# Designing a minibinder for the edge of a GIN domain

A tyrosine, the only aromatic residue in the site, lies near the end of this target, a putative auto-transporter adhesin head GIN domain-containing protein from a Bacteroidota bacterium. All structures and binding outcomes here are computed, and none comes from an experiment.

Target sequence: MKLLTTTKIITMLVGLSILLSACESTGIKPSSNITIQDRTIEDYSGIEISTAFTVDVTFSATEEKIEIEANENLHAYIDVMKSGNNLVIKLKDNTNIQGNNTLKAHITTGNAIKEISVIDASVLTFNNRQDVINVELSLSGASKFSGAIVTNALIVYLDGASNAEIEGSADQMNINASGASTLGSYQMNVNDVICKLSGASQTSLTVIGSIDLTASEASVFMYKGDAQIVNLDLTGASKIVKVN

Starting binder, 75 residues: MKKSEFKKLAREAAKALKETGNLNVAFDKFEEAVGDDFDEPLEVILASDDGVVIFPAKYKGKDYEATIDLDEEEE

A model of the two together, with the target as the first chain:
Amino acid sequence: MKLLTTTKIITMLVGLSILLSACESTGIKPSSNITIQDRTIEDYSGIEISTAFTVDVTFSATEEKIEIEANENLHAYIDVMKSGNNLVIKLKDNTNIQGNNTLKAHITTGNAIKEISVIDASVLTFNNRQDVINVELSLSGASKFSGAIVTNALIVYLDGASNAEIEGSADQMNINASGASTLGSYQMNVNDVICKLSGASQTSLTVIGSIDLTASEASVFMYKGDAQIVNLDLTGASKIVKVN
Amino acid sequence: MKKSEFKKLAREAAKALKETGNLNVAFDKFEEAVGDDFDEPLEVILASDDGVVIFPAKYKGKDYEATIDLDEEEE
Repeated sequence: MKLLTTTKIITMLVGLSILLSACESTGIKPSSNITIQDRTIEDYSGIEISTAFTVDVTFSATEEKIEIEANENLHAYIDVMKSGNNLVIKLKDNTNIQGNNTLKAHITTGNAIKEISVIDASVLTFNNRQDVINVELSLSGASKFSGAIVTNALIVYLDGASNAEIEGSADQMNINASGASTLGSYQMNVNDVICKLSGASQTSLTVIGSIDLTASEASVFMYKGDAQIVNLDLTGASKIVKVN
Repeated sequence: MKKSEFKKLAREAAKALKETGNLNVAFDKFEEAVGDDFDEPLEVILASDDGVVIFPAKYKGKDYEATIDLDEEEE
């Protein structure tokens, strides 16, 4: 066995290791210029946002548009599509972005939005009030919703470190919240609420009809108004708080 | 306000909770008794431990808190 053969093997292994390391560290570097592209999706009744998008919605009787605002080279990695009845905005699977980026959407629609899903550190804001009969709102991950909703029935699912800042009114509200999630404000006026809380979740509402609360762990239900408490099941370190 | 007076007023509100089973009635009685010159909105807390009600407040920069066990005998 010659020394030259051993040296070649070591050199090849080091070269291969460097190449493998380079491949594993690569991601898409966002371009410096930020551009707007229009997308056309019609007749949706739900919105699903994921993969760290910041989205705003303006409800309009006369205008329908979807504008994607992103670093120019990122547009190729953005899915804007209809899945069932939902408008879906997300990055394509396995998209790894290296460094600071812009991933925004500006939606103007006359559609009644009945289903809202905000996932994976995404942010959704309603710029004006929606009046609709039924709404389901789901937040997970470190996601956020802010907006005014007037509805007959509102169903809310929260987990992770999600935050729903809602104002307006509901005749009936059904809440399931867990993780380190928060729901409220006191500007949300509810006739009847059924609320299930766990983890370190926290809810703040104004309730005028009835409260049906099941709360566990370190969860907290805070309310204004003179609603009748029709069921109260507190376990762990959970609390109900009447506030002035 | 003296802390002993605060606790006395909280015990009266807690008695209303025990008698009526109504957190709103307890809150209204507490607010009427202590007034609204507190630094923060008044709260009445029913904790998961059965028969424990908590009256936290802040008055002129000082913290007040009364924890009332509803199963205790009142004098």

Below, residues numbered above 200 are the target's, and all others are the binder's. The binder's first strand pairs with target strand K239 to V243, while its second helix faces that tyrosine, Y223, along with D226 and K242. Each round makes replacements in the parent sequence, the best design so far, and is compared with it.

## Round 1: N24E and E31D

Q: What do N24E and E31D do on the second helix?

A: The pair is predicted to be damaging, so the parent sequence stays. N24 hydrogen bonds to Y223, K242 and the A227 backbone. E24 keeps the Y223 bond and forms a salt bridge with K242, but loses A227 and brings negative charge beside D226, which may offset the gain. The shorter D31 gives up a hydrogen bond to N244.

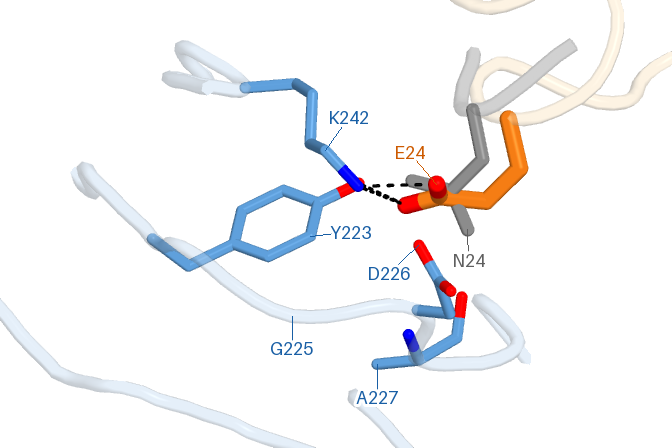
N24E near Y223, D226, A227 and K242, with the old side chain gray, the new one orange and target residues blue. These views use one predicted model apiece and draw its polar contacts as dashes; some don't hold up in repeat predictions, and the text doesn't count them.

## Round 2: F27H and S48L

Q: How do F27H in the helix and S48L in a loop affect binding?

A: The modelled interaction gets stronger, and this becomes the parent sequence. H27 loses phenylalanine's contact with V243 but still meets K242 and N244, and its polar ring hydrogen bonds to the N244 backbone. L48 sets a hydrophobic side chain against L234. Serine's bonds to G236 and S238 go, though D49 takes over at T235 and G236. Either replacement could supply the gain.

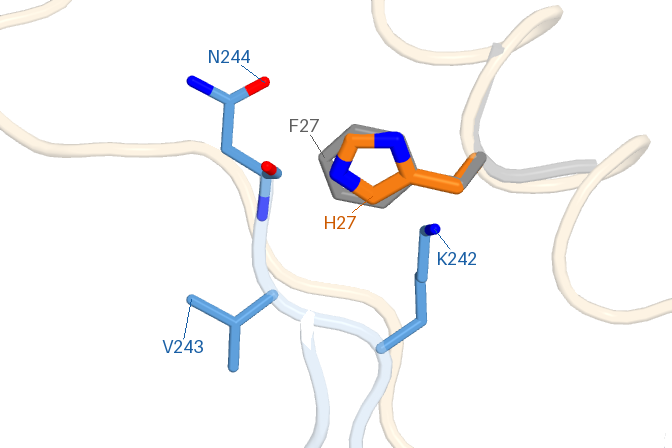
F27H beside K242, V243 and N244.

## Round 3: V44W and D49S

Q: What follows from V44W and D49S?

A: They are computed to be highly unfavorable, with no reliable placement of the binder. In the parent sequence, which stays, V44 pairs with the K242 backbone, and D49 touches T235 and bonds to the G236 backbone. Tryptophan may crowd the strand, or serine may not hold the loop.

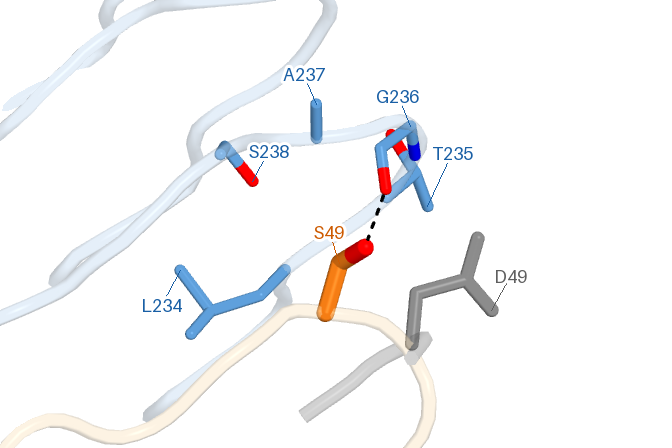
D49S near T235 and G236.

## Round 4: V44I and D49P

Q: How do V44I and D49P fare?

A: This variant is expected to be a far weaker binder and is dropped. Again no dependable complex emerges. Isoleucine is only slightly larger than valine, so suspicion leans toward proline, which stiffens the loop and cannot donate a hydrogen bond. Neither is tested alone.

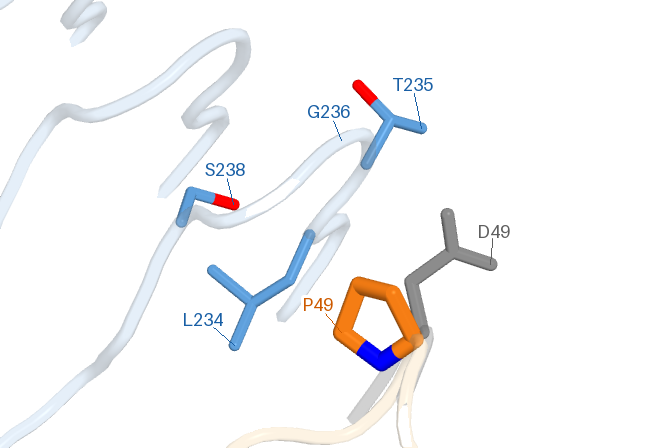
D49P near T235, G236 and S238.

## Round 5: E31Q and E43A

Q: What happens when E31Q and E43A remove two negative charges?

A: The change is predicted to be tolerated, with no clear gain, and the parent sequence stays. Position 31 now only grazes N244, whichever residue it holds. E43 rests against V241 and V243, which alanine hardly reaches, so that packing appears dispensable.

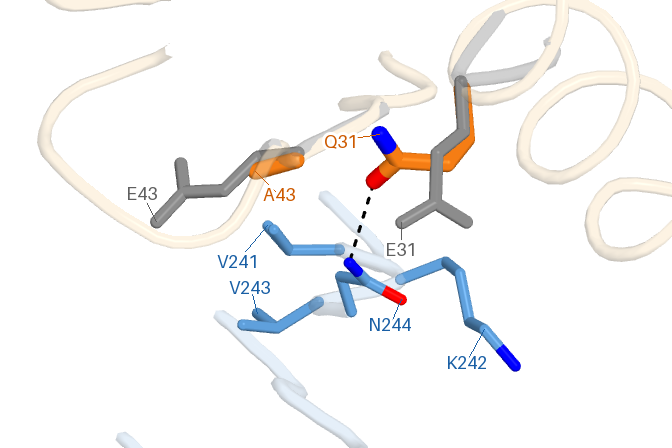
E43A and E31Q along V241 to N244.

## Round 6: L42P and E43N

Q: What is the effect of L42P and E43N at the start of the strand?

A: The variant is predicted to bind more weakly and is set aside. Proline, lacking an amide hydrogen, loses the backbone bond between L42 and N244. N43 bonds to the N244 backbone and keeps V243, but leaves V241. H27 also loses N244, suggesting that this end of the interface loosens.

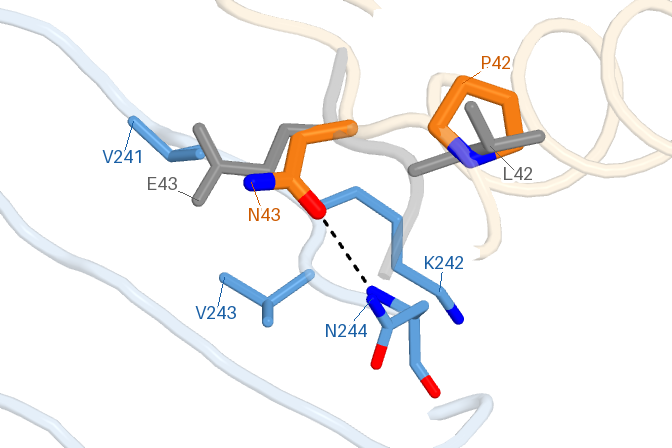
E43N and L42P along V241 to N244.

## Round 7: N22D and L23I

Q: What comes of N22D and L23I where the second helix begins?

A: They are predicted to be advantageous and enter the parent sequence. The contacts do not explain why. Position 22 has no lasting contact before or after, and I23 keeps Y223 and K242 while losing leucine's I229 and I240. Aspartate may stabilize the start of the helix.

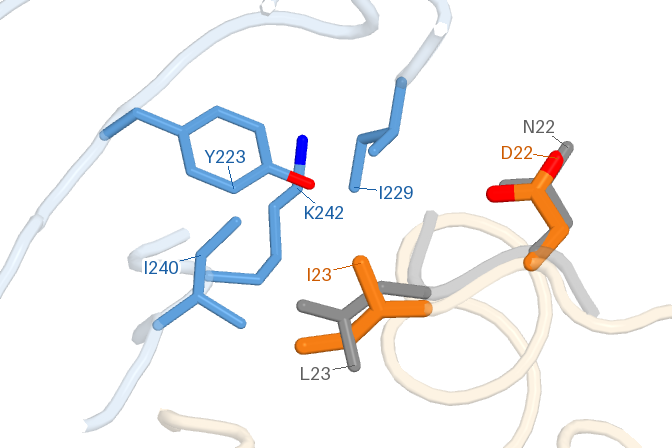
L23I and N22D near Y223, I229, I240 and K242.

## Round 8: L42P and I45T

Q: How does L42P fare with I45T?

A: The modelled interaction gets weaker, and the parent sequence stands. T45 touches K239 and V241 as isoleucine does, though with less hydrophobic surface. P42 again forfeits the N244 backbone bond, making proline a plausible cause in both of its rounds.

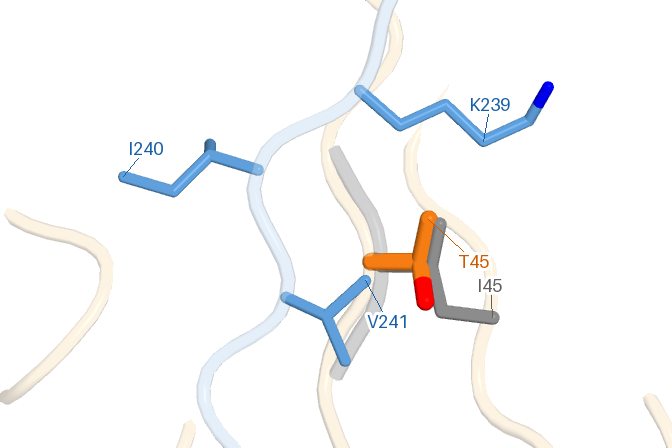
I45T beside K239 and V241.

## Round 9: V25K and A47L

Q: What do V25K in the helix and A47L in the strand bring?

A: This design is expected to be a stronger binder and becomes the parent sequence. Neither residue at 25 engages the target consistently. L47, like alanine, lies against K239, but offers more surface to the lysine's hydrocarbon stem. P41 shifts from N244 to V243, L42 adds a bond to N244, and L48 reaches L232, so the strand may sit more snugly.

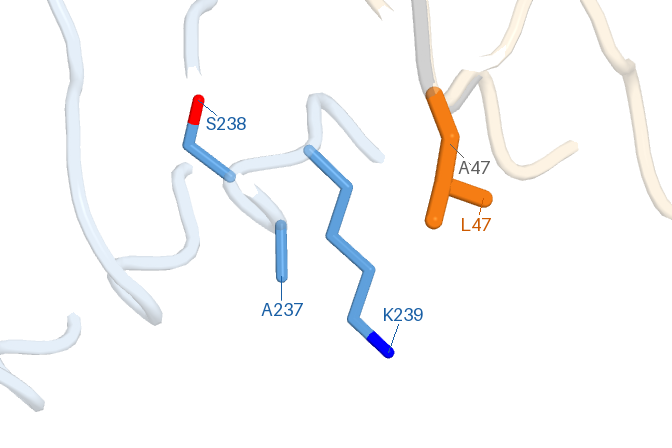
A47L beside S238 and K239.

## Round 10: I23M and H27D

Q: What results from I23M and H27D?

A: The pair is computed to be strongly unfavorable and is discarded. D27 gains a salt bridge with K242 and a hydrogen bond to N244. However, I23 by now touches Y223, I240 and K242, and M23 trades them all for I229. P41 also leaves V243, and L48 leaves L232. The lost packing probably outweighs the new charge pair.

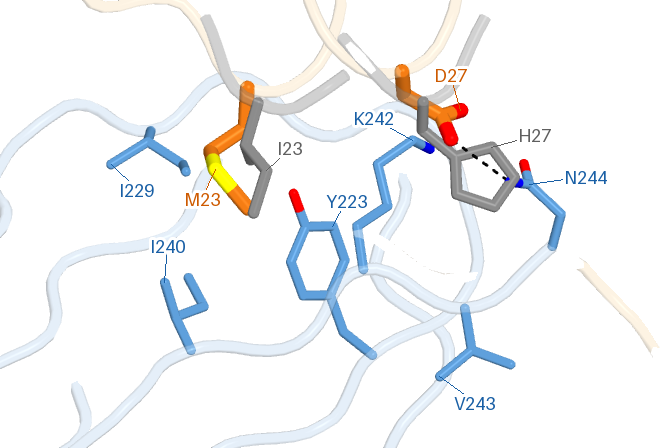
I23M and H27D near Y223, I229, I240, K242 and N244.

## Round 11: P41H and L46I

Q: How does the binder respond to P41H and L46I?

A: It is predicted to bind much more weakly, so neither is kept. I46 preserves leucine's backbone bond and packing with I240. H41 gives up proline's contact with V243 and only brushes N244. I23 also loses Y223, and L42 loses its added bond to N244, hinting at a wider shift.

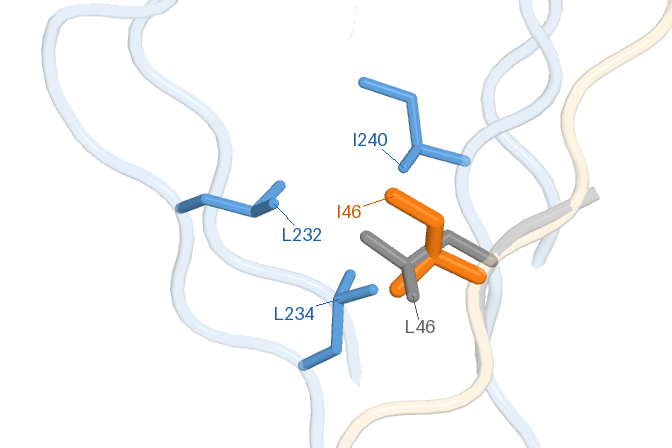
L46I near L232, L234 and I240.

## Round 12: E43R and L48W

Q: What do E43R and L48W do at opposite ends of the strand?

A: They are predicted to be severely damaging and are dropped. No trustworthy arrangement is found. E43 had touched V241, and L48 had met L232 and L234. Tryptophan may be too bulky there, or arginine may be repelled by the lysines of the target strand.

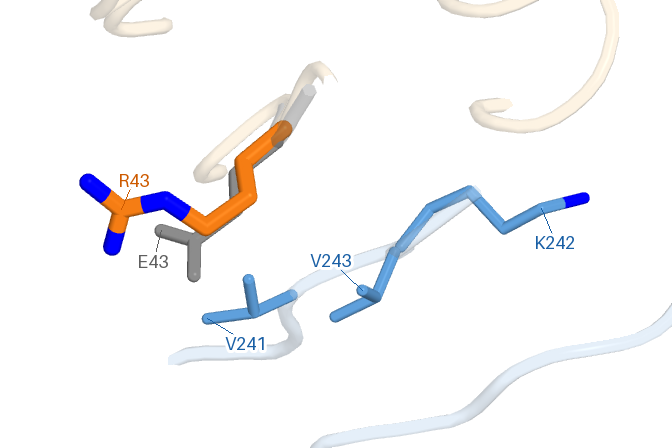
E43R beside V241, K242 and V243.

## Round 13: L47F and L48F

Q: What happens when L47F and L48F introduce aromatic rings?

A: The modelled interaction gets far weaker, leaving the parent sequence in place. F47 still meets K239, and F48 still meets L232 and L234, but D49 loses its bond to G236. The rings may displace the loop, although the contacts hardly account for so large a drop.

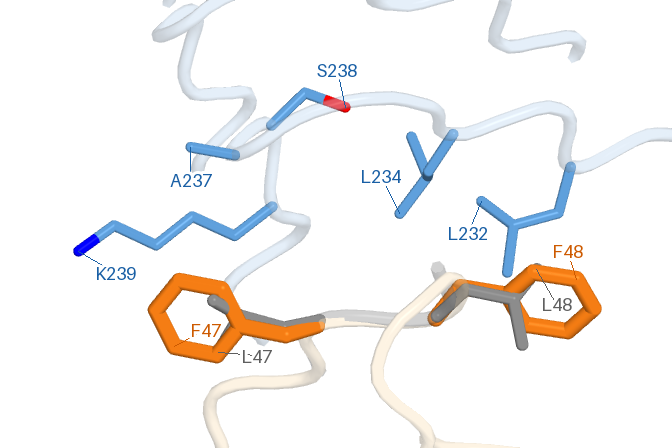
L47F and L48F near L232, L234 and K239.

## Round 14: I23R and E43K

Q: How do the positive charges of I23R and E43K fare?

A: The variant is expected to be a much weaker binder, lacks a credible docked position and is not kept. Arginine would put charge where I23 nestles against Y223, I240 and K242. K43 reverses the charge beside V241 and may also contribute.

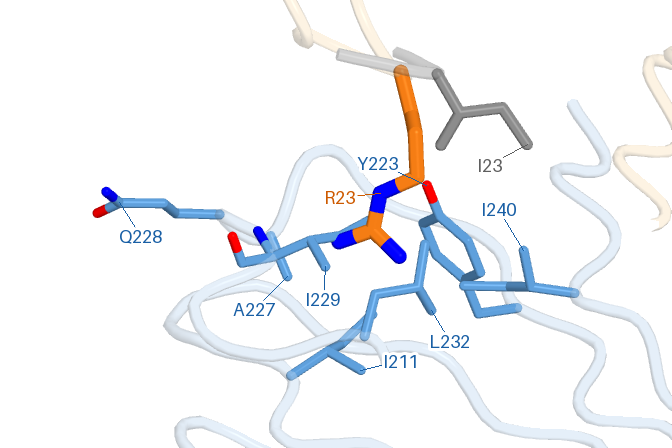
I23R near Y223, I229 and I240, with the variant superimposed on the earlier design's pose.

## Round 15: N24D and L48F

Q: What follows from N24D with L48F?

A: The combination is computed to be very unfavorable and is discarded. Its binding mode is uncertain. Aspartate cannot donate hydrogen bonds as N24 can, and would sit near the negative D226. F48, replacing the leucine at L232 and L234, also appears in round 13 and may share responsibility.

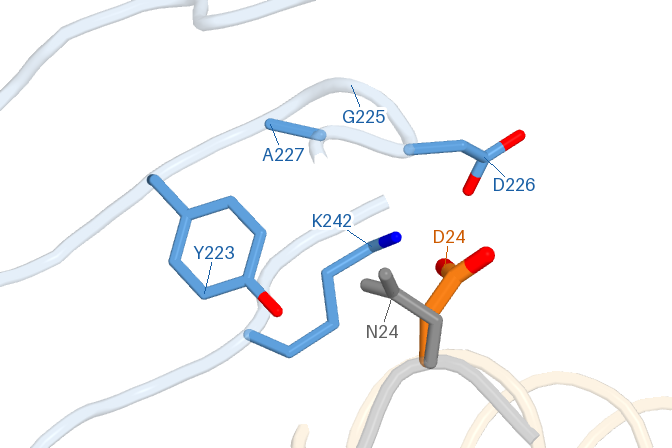
N24D near Y223, D226, A227 and K242, with the variant overlaid on the earlier design's pose.

## Round 16: H27T and V44E

Q: What is the effect of H27T and V44E?

A: Far weaker binding is predicted, with no convincing complex, so the parent sequence stays. Threonine may be too short to meet K242 and N244 as H27 does. Glutamate favors strands less than valine and could disturb the backbone pairing with K242.

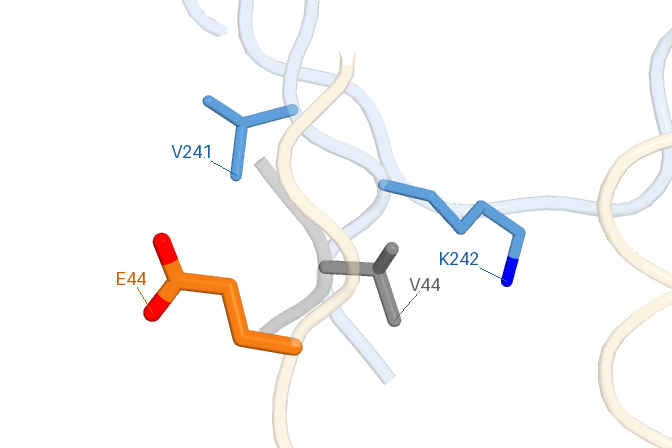
V44E beside V241 and K242.

## Round 17: N24D and H27R

Q: How does N24D fare with H27R?

A: The pair is predicted to be heavily damaging and is dropped. The binder cannot be placed reliably. D24 would again face D226, while arginine would bring positive charge to where H27 touches K242. Either repulsion could matter.

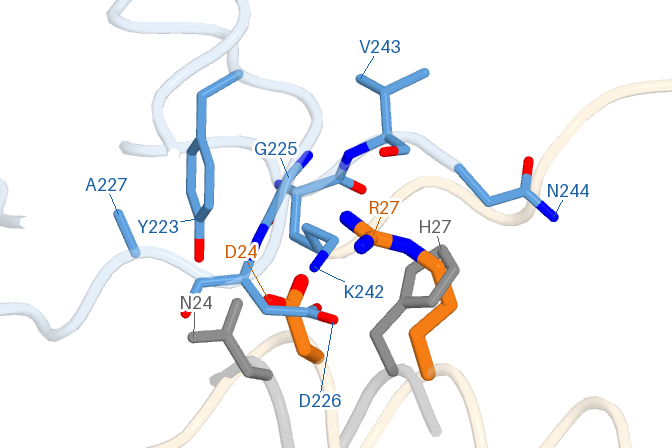
N24D and H27R near D226, K242 and N244, with the variant overlaid on the earlier design's pose.

## The resulting design

The best design comes from round 9 and carries N22D, L23I, V25K, F27H, A47L and S48L. It is predicted to bind far more tightly than the start, with a confidently modelled interface.

Final sequence: MKKSEFKKLAREAAKALKETGDINKAHDKFEEAVGDDFDEPLEVILLLDDGVVIFPAKYKGKDYEATIDLDEEEE

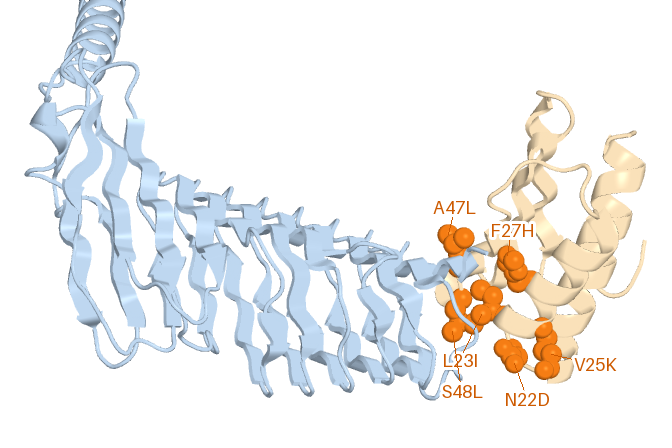
The whole final complex, with the target pale blue, the binder pale orange and side chains that differ from the start as orange spheres.

## What this target wants

Because replacements come in pairs, preferences at single positions are inferences. The predictions favor an intact strand, with the backbones of L42, V44 and L46 bonded to target N244, K242 and I240. Moderately sized hydrophobic side chains line it: P41 at V243, I45 and L47 at K239, and L48 at L232 and L234. D49 holds the loop at T235 and G236.

On the helix, the predictions favor a branched hydrophobic residue at 23 against Y223 and I240, a neutral amide at 24 bonding to Y223, A227 and K242, and histidine at 27 beside K242 and N244. Positions 31 and 43 appear to tolerate glutamine and alanine, respectively.

The predictions disfavor variants with acids at 24, proline at 42, positive charge at 23 or 43, or aromatic rings at 48, as well as every variant that changes V44 or D49. Neither new salt bridge to K242 comes with a predicted gain.